Q: The target is a DJ-1/PfpI family protein from Paenibacillus odorifer: MRKEVLMFLSNGYADWESGYISAELNKPESEYKVSTVALTSDNVKSMGGFTVVPDYTIDSLPAQYEMLILIGGTGWKDNSAITPVIEKCLQESVPIAAICDATTFFG

The starting nanobody, numbered sequentially along its chain, is: QVQLQESGGGLVQAGGSLRLSCAASGNTSSIIGYGWYRQAPGKEREFVAGILIGLPNYADSVKGRFTISRDNAKNTVYLQMNSLKPEDTAVYYCAARDLMTGELYWGQGTQVTVSS

A: All structures and binding effects here are predicted by computation rather than measured.

Q: How does I32E/G54S/L55F fare?

A: It ranks far lower than the start, with no reliable pose. Binder Ile32, in CDR1, originally rests on target Tyr20 and Ile21, while CDR2's Leu55 lies against target Val5, Leu25, Tyr32 and Met67. Gly54 has no stable contact. Charge or extra bulk may disturb these largely hydrophobic contacts.

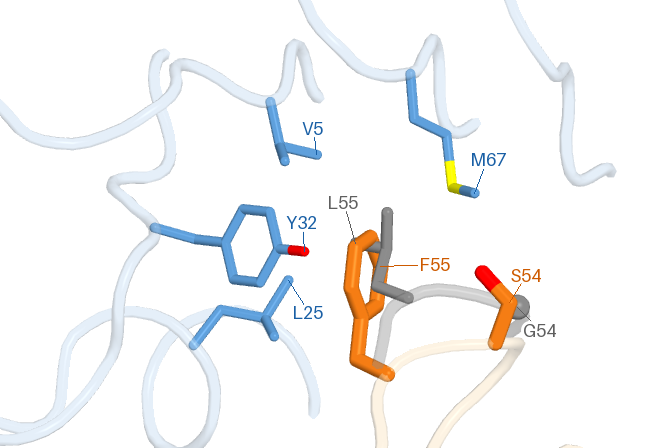
L55F and G54S near target Val5, Leu25, Tyr32 and Met67, with old side chains gray, new ones orange and the target blue. Only one of the repeated predictions is pictured each time, with dashes for its possible hydrogen bonds; the text goes by what most predictions agree on, which may be fewer bonds.

Q: What about L52R/Y58A/R97W?

A: The calculation strongly disfavors it and finds no dependable pose. It replaces binder Leu52, which meets target Glu24 and Leu25, and CDR3's Arg97, which hydrogen-bonds to target Tyr20. Binder Tyr58 only grazes target Glu31, so the other changes seem likelier causes.

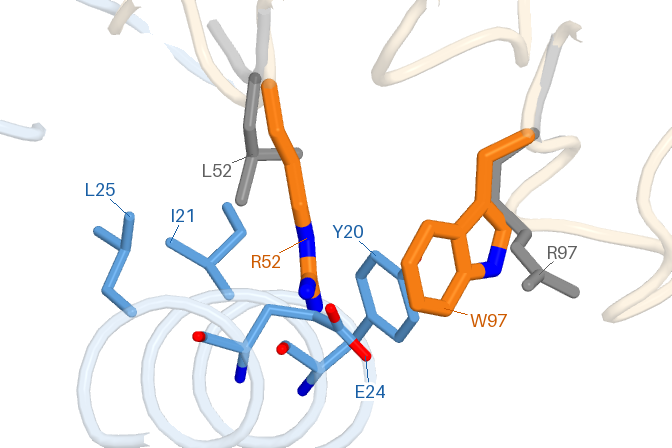
L52R and R97W, overlaid on the starting pose, with target Tyr20, Ile21, Glu24 and Leu25.

Q: And S29H/L55V/Y58R?

A: It underperforms badly in silico, with its placement uncertain. Binder Ser29 and Tyr58 have little or no target contact. The shorter valine may fail to fill Leu55's hydrophobic site.

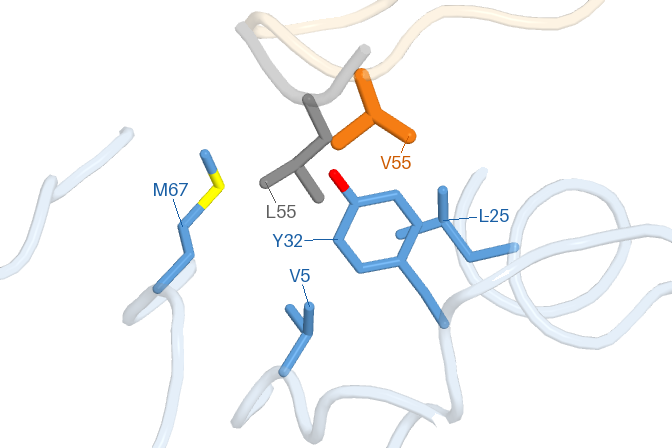
L55V beside target Val5, Leu25, Tyr32 and Met67.

Q: What does I32Y/L52V/I53V do?

A: It ranks higher and becomes the baseline. The binder's new Tyr32 still meets target Tyr20 and Ile21, and Val52 retains target Glu24 and Leu25. Val53 keeps target Ile21 but gives up Met67, Ile69 and Ala97.

Elsewhere, binder Arg97 leaves target Tyr20, which now hydrogen-bonds with binder Thr101's backbone. Binder Asn57 gains target Ser30, and binder Leu99 gains target Ile21. An aromatic ring combined with smaller CDR2 side chains may let the loops settle better.

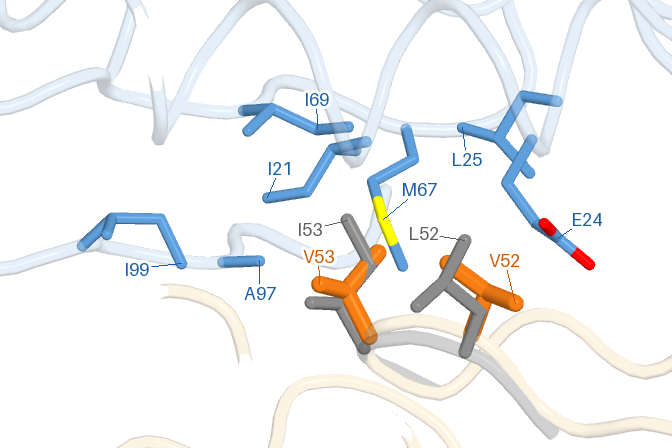
I53V and L52V with target Ile21, Glu24, Leu25, Met67, Ile69 and Ala97.

Q: How about Y32F/V53L/N57Y?

A: This variant ranks far below the baseline and lacks a trustworthy pose. It removes a hydroxyl at binder position 32, lengthens 53 and replaces Asn57, which touches target Ser30 and Tyr32 and hydrogen-bonds to Glu31's backbone. Their effects cannot be separated here.

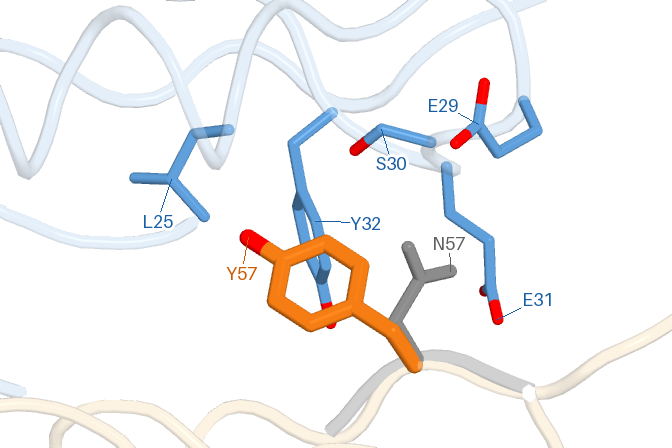
N57Y, overlaid on the baseline pose, with target Glu29, Ser30, Glu31 and Tyr32.

Q: What happens with N57Y alone?

A: It too is heavily disfavored, and no clear pose emerges. Tyrosine cannot reproduce asparagine's compact amide, so losing the bond to target Glu31 may be costly in this baseline.

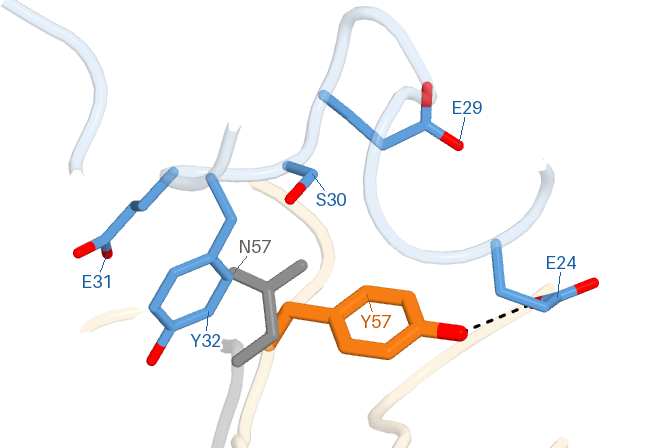
N57Y near target Glu29, Ser30, Glu31 and Tyr32.

Q: And G54T?

A: The ranking drops sharply. Binder Gly54 has no lasting contact, threonine merely brushes target Met67, and binder Val53 loses target Ile21. CDR2 may need glycine's backbone freedom to position its neighbors.

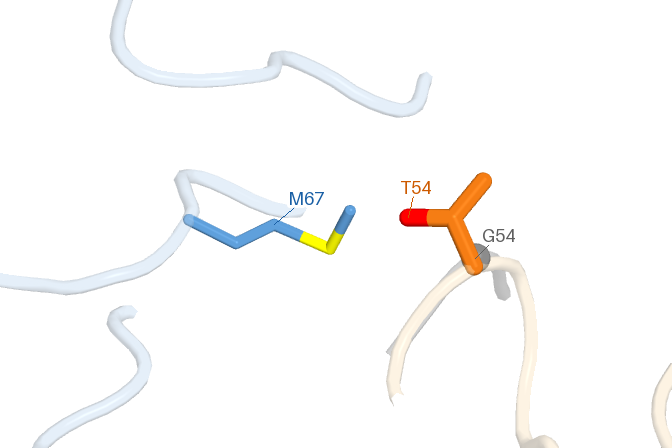
G54T beside target Met67.

Q: Where does V52L/G54V/E103A land?

A: Much lower, without a credible pose. Binder position 52 regains its original leucine, having met target Glu24 and Leu25 as valine, and Glu103 has no stable contact to lose. Another branched residue replacing Gly54 is a plausible cause.

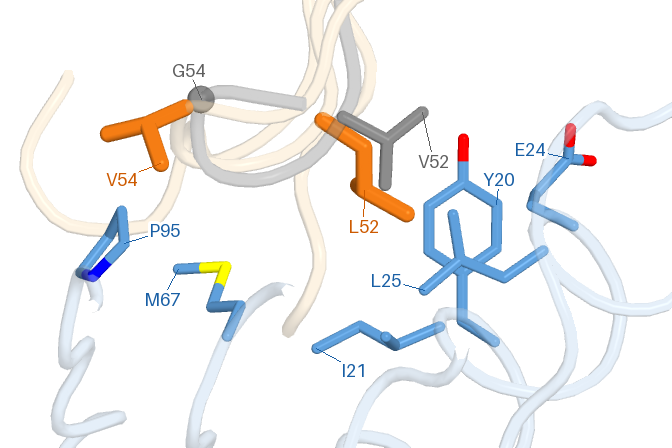
V52L and G54V with target Tyr20, Ile21, Glu24, Leu25 and Met67.

Q: What comes of Y32F/G33K/N57Y?

A: It outperforms the baseline in silico and replaces it. Binder Phe32 keeps target Tyr20 and Ile21 and adds Glu24. Where Gly33 had no steady partner, Lys33 forms a salt bridge with target Glu24, despite the like charge of target Lys27 nearby. Binder Arg97 also pairs with Glu24. Binder Tyr57 trades the backbone hydrogen bond for packing along target Glu29, Ser30, Glu31 and Tyr32.

N57Y alone ranks far lower, so context matters. The salt bridges may secure a pose that suits the ring, though G33K is never tested alone.

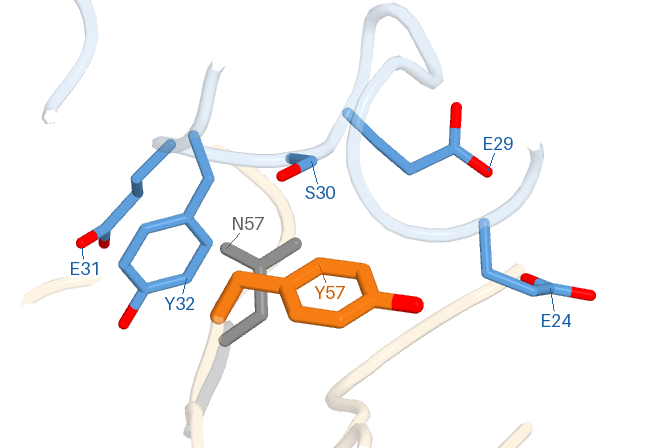
N57Y with target Glu24, Glu29, Ser30, Glu31 and Tyr32.

Q: How does K33S/V52L/V53I compare?

A: It underperforms by a wide margin. Binder Ser33 hydrogen-bonds to target Tyr20, but lysine's salt bridge is gone. Binder Leu52 adds target Tyr20 and Ile21, while Ile53 swaps target Ile21 for Met67, Ile69 and Ala97. Binder Phe32 leaves its former partners for target Ile99, and binder Arg97 gains target Tyr20. The new contacts apparently cannot offset the lost charge pair and displaced ring.

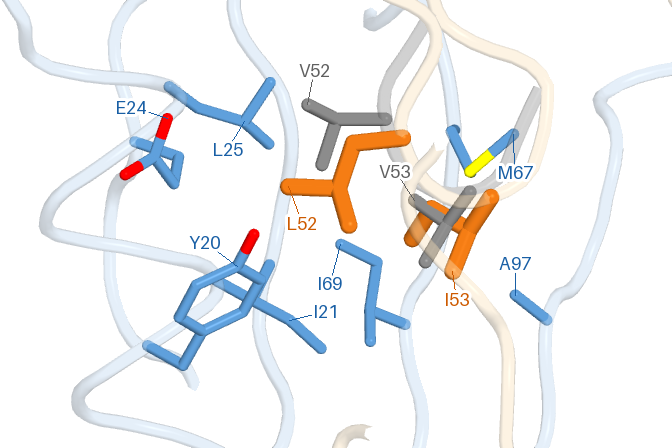
V53I and V52L with target Tyr20, Ile21, Leu25, Met67, Ile69 and Ala97.

Q: What about L55D/Y58H/G102A?

A: It is strongly disfavored, leaving the pose unresolved. Binder Tyr58 and Gly102 only skim the target. Aspartate in Leu55's hydrophobic site is the likeliest problem, since burying a charge is costly.

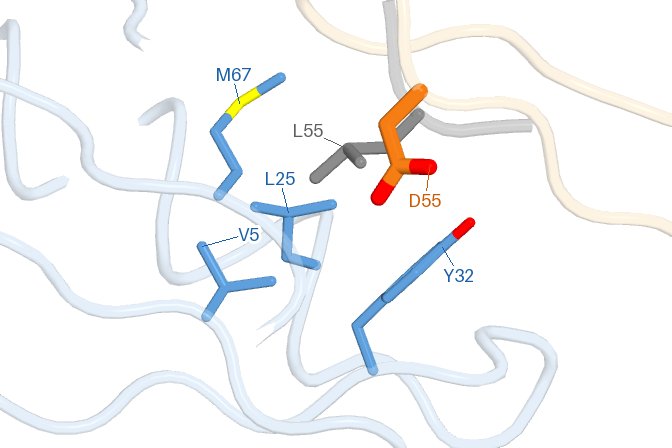
L55D, overlaid on the baseline pose, with target Val5, Leu25, Tyr32 and Met67.

Q: And L55V/T101E/G102K?

A: This ranks far lower, with no reliable placement. Binder Leu55 is shortened again, while charges replace Thr101 and Gly102, both in light contact with target Tyr20. Either alteration could be responsible.

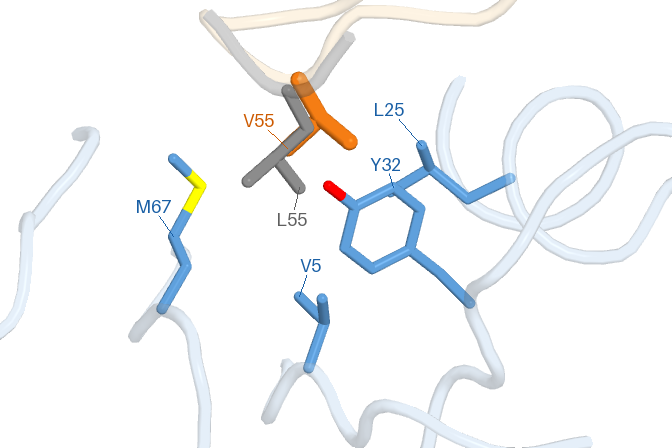
L55V near target Val5, Leu25, Tyr32 and Met67.

Q: What does F32W/V52Y/Y57A give?

A: A steep fall in rank and no convincing pose. Bigger rings at binder positions 32 and 52 may crowd the target helix carrying Tyr20 through Leu25, and alanine removes the ring lying along target Glu29 through Tyr32.

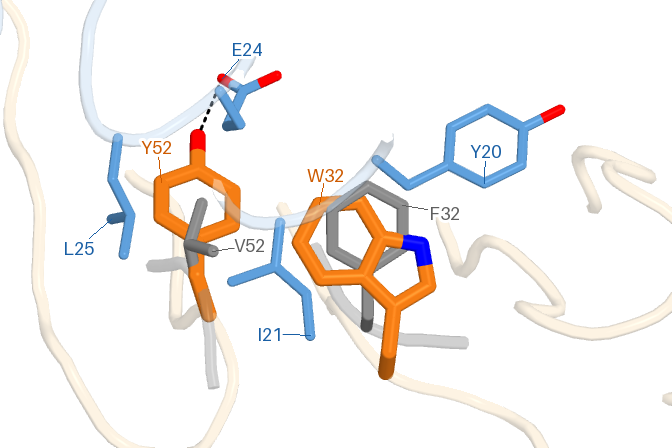
F32W and V52Y with target Tyr20, Ile21, Glu24 and Leu25.

Q: How does L104E do?

A: The calculation favors it, making it the baseline. In CDR3, Leu104 has no stable target contact, and Glu104 brings a like charge near target Glu24. Binder Arg97 gains packing against target Tyr20, so the benefit may be indirect. Glutamate's own contacts do not explain it.

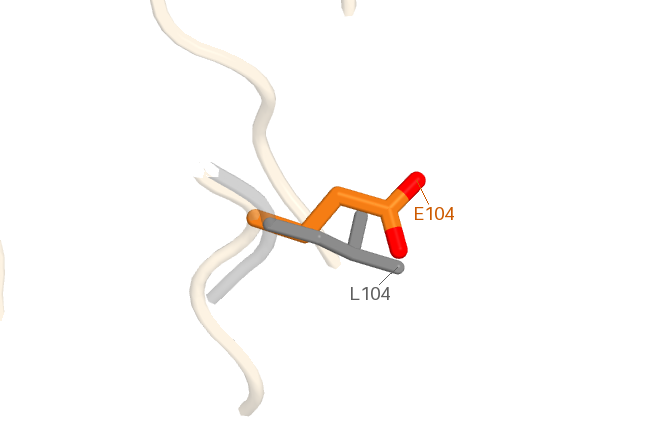
L104E, with no target residue close enough to be drawn.

Q: What about L55I?

A: It ranks far lower. Binder Ile55 keeps target Leu25, Tyr32 and Met67 but misses Val5. Isoleucine matches leucine's size but branches nearer the backbone, so shape appears to matter as well as hydrophobicity.

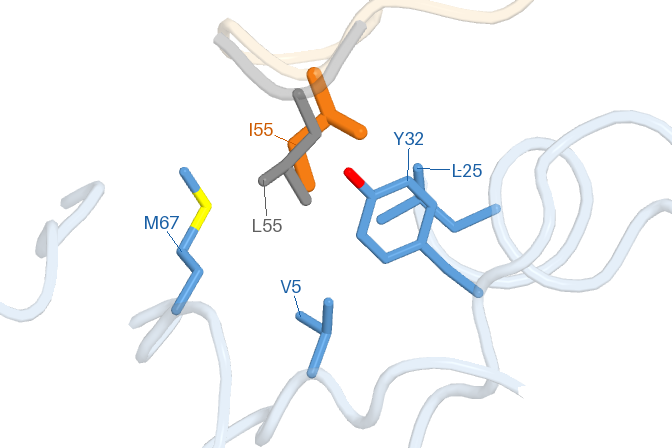
L55I with target Val5, Leu25, Tyr32 and Met67.

Q: And F32M/P56Y/Y57T?

A: It substantially underperforms in silico. Binder Met32 keeps phenylalanine's partners, but replacing Pro56 loses its backbone hydrogen bond to target Tyr32, which Tyr56 only grazes. Binder Thr57 retains target Tyr32 but loses Glu29 through Glu31, and binder Arg97 slips off target Tyr20. CDR2's reduced hold probably contributes.

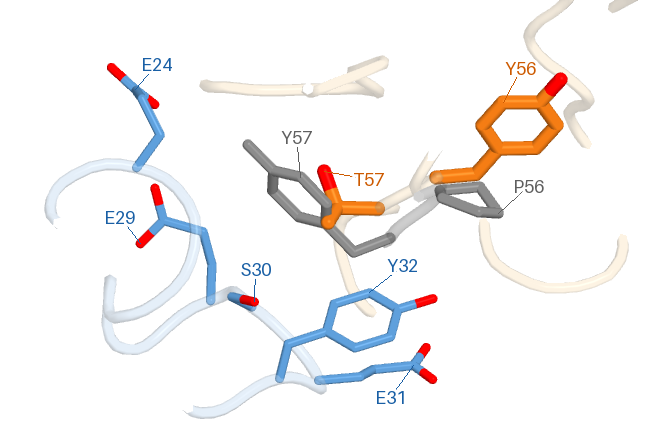
Y57T and P56Y near target Glu29, Ser30, Glu31 and Tyr32.

Q: What does V53L do?

A: It ranks about level, and the baseline keeps valine. Binder Leu53 holds target Ile21 and also reaches Met67, Ile69, Ala97 and Ile99. That extra hydrophobic contact brings no clear predicted gain.

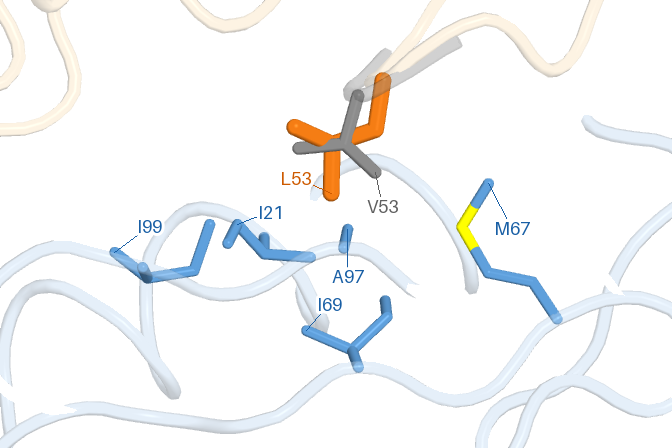
V53L with target Ile21, Met67, Ile69, Ala97 and Ile99.

Q: How about V52W/V53Y/G102D?

A: The calculation strongly disfavors it, and no firm pose appears. Large rings may not fit where the binder's valines meet target Ile21, Glu24 and Leu25. Aspartate replacing binder Gly102, near target Tyr20, could also contribute.

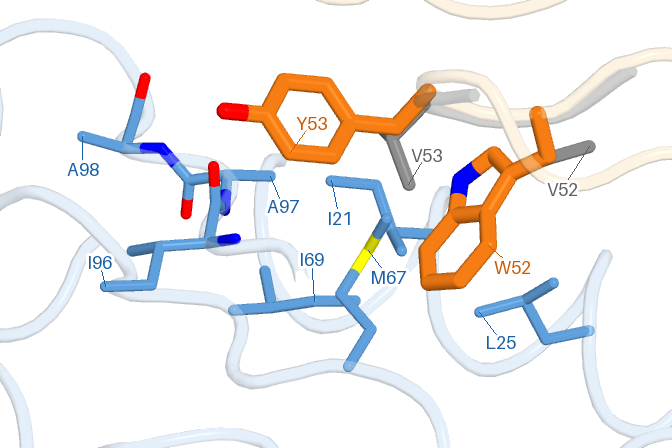
V53Y and V52W, overlaid on the baseline pose, with target Ile21, Leu25, Met67, Ile69 and Ala97.

Q: Which design is best overall?

A: The one carrying I32F/G33K/L52V/I53V/N57Y/L104E ranks far above the start, with a confidently predicted interface: QVQLQESGGGLVQAGGSLRLSCAASGNTSSIFKYGWYRQAPGKEREFVAGIVVGLPYYADSVKGRFTISRDNAKNTVYLQMNSLKPEDTAVYYCAARDLMTGEEYWGQGTQVTVSS

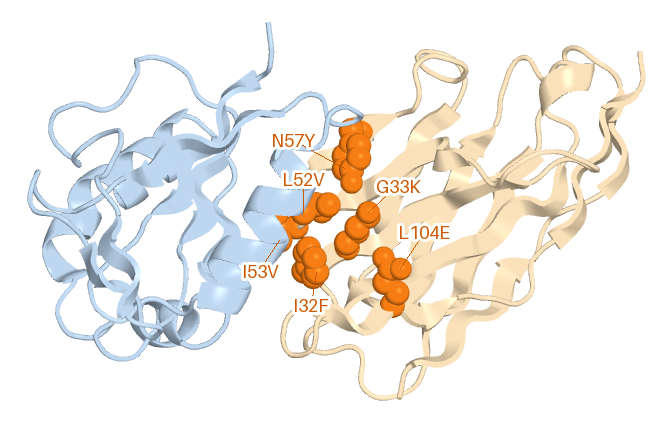
The final complex, with the target pale blue, the binder pale orange and side chains differing from the start as orange spheres.

Q: What does this target want from a binder?

A: The predictions favor hydrophobic cover on the target's Tyr20 and Ile21, supplied by binder Phe32 and Leu99, and positive partners for target Glu24, supplied by binder Lys33 and Arg97. Glutamate is preferred to leucine at binder position 104, for unclear reasons.

In CDR2, they favor compact Val52, valine or leucine at 53, glycine at 54, and leucine at 55, reaching target Val5. Binder Pro56 provides a backbone bond to target Tyr32, and Tyr57 lies along the adjoining target loop, though it is favored only in variants that also carry Phe32 and Lys33.

The calculations argue against branched residues at binder position 54 and against reshaping Leu55. Large rings at 52 or 53, and charge at 32 or 55, also look unfavorable, although they appear only in combination with other changes.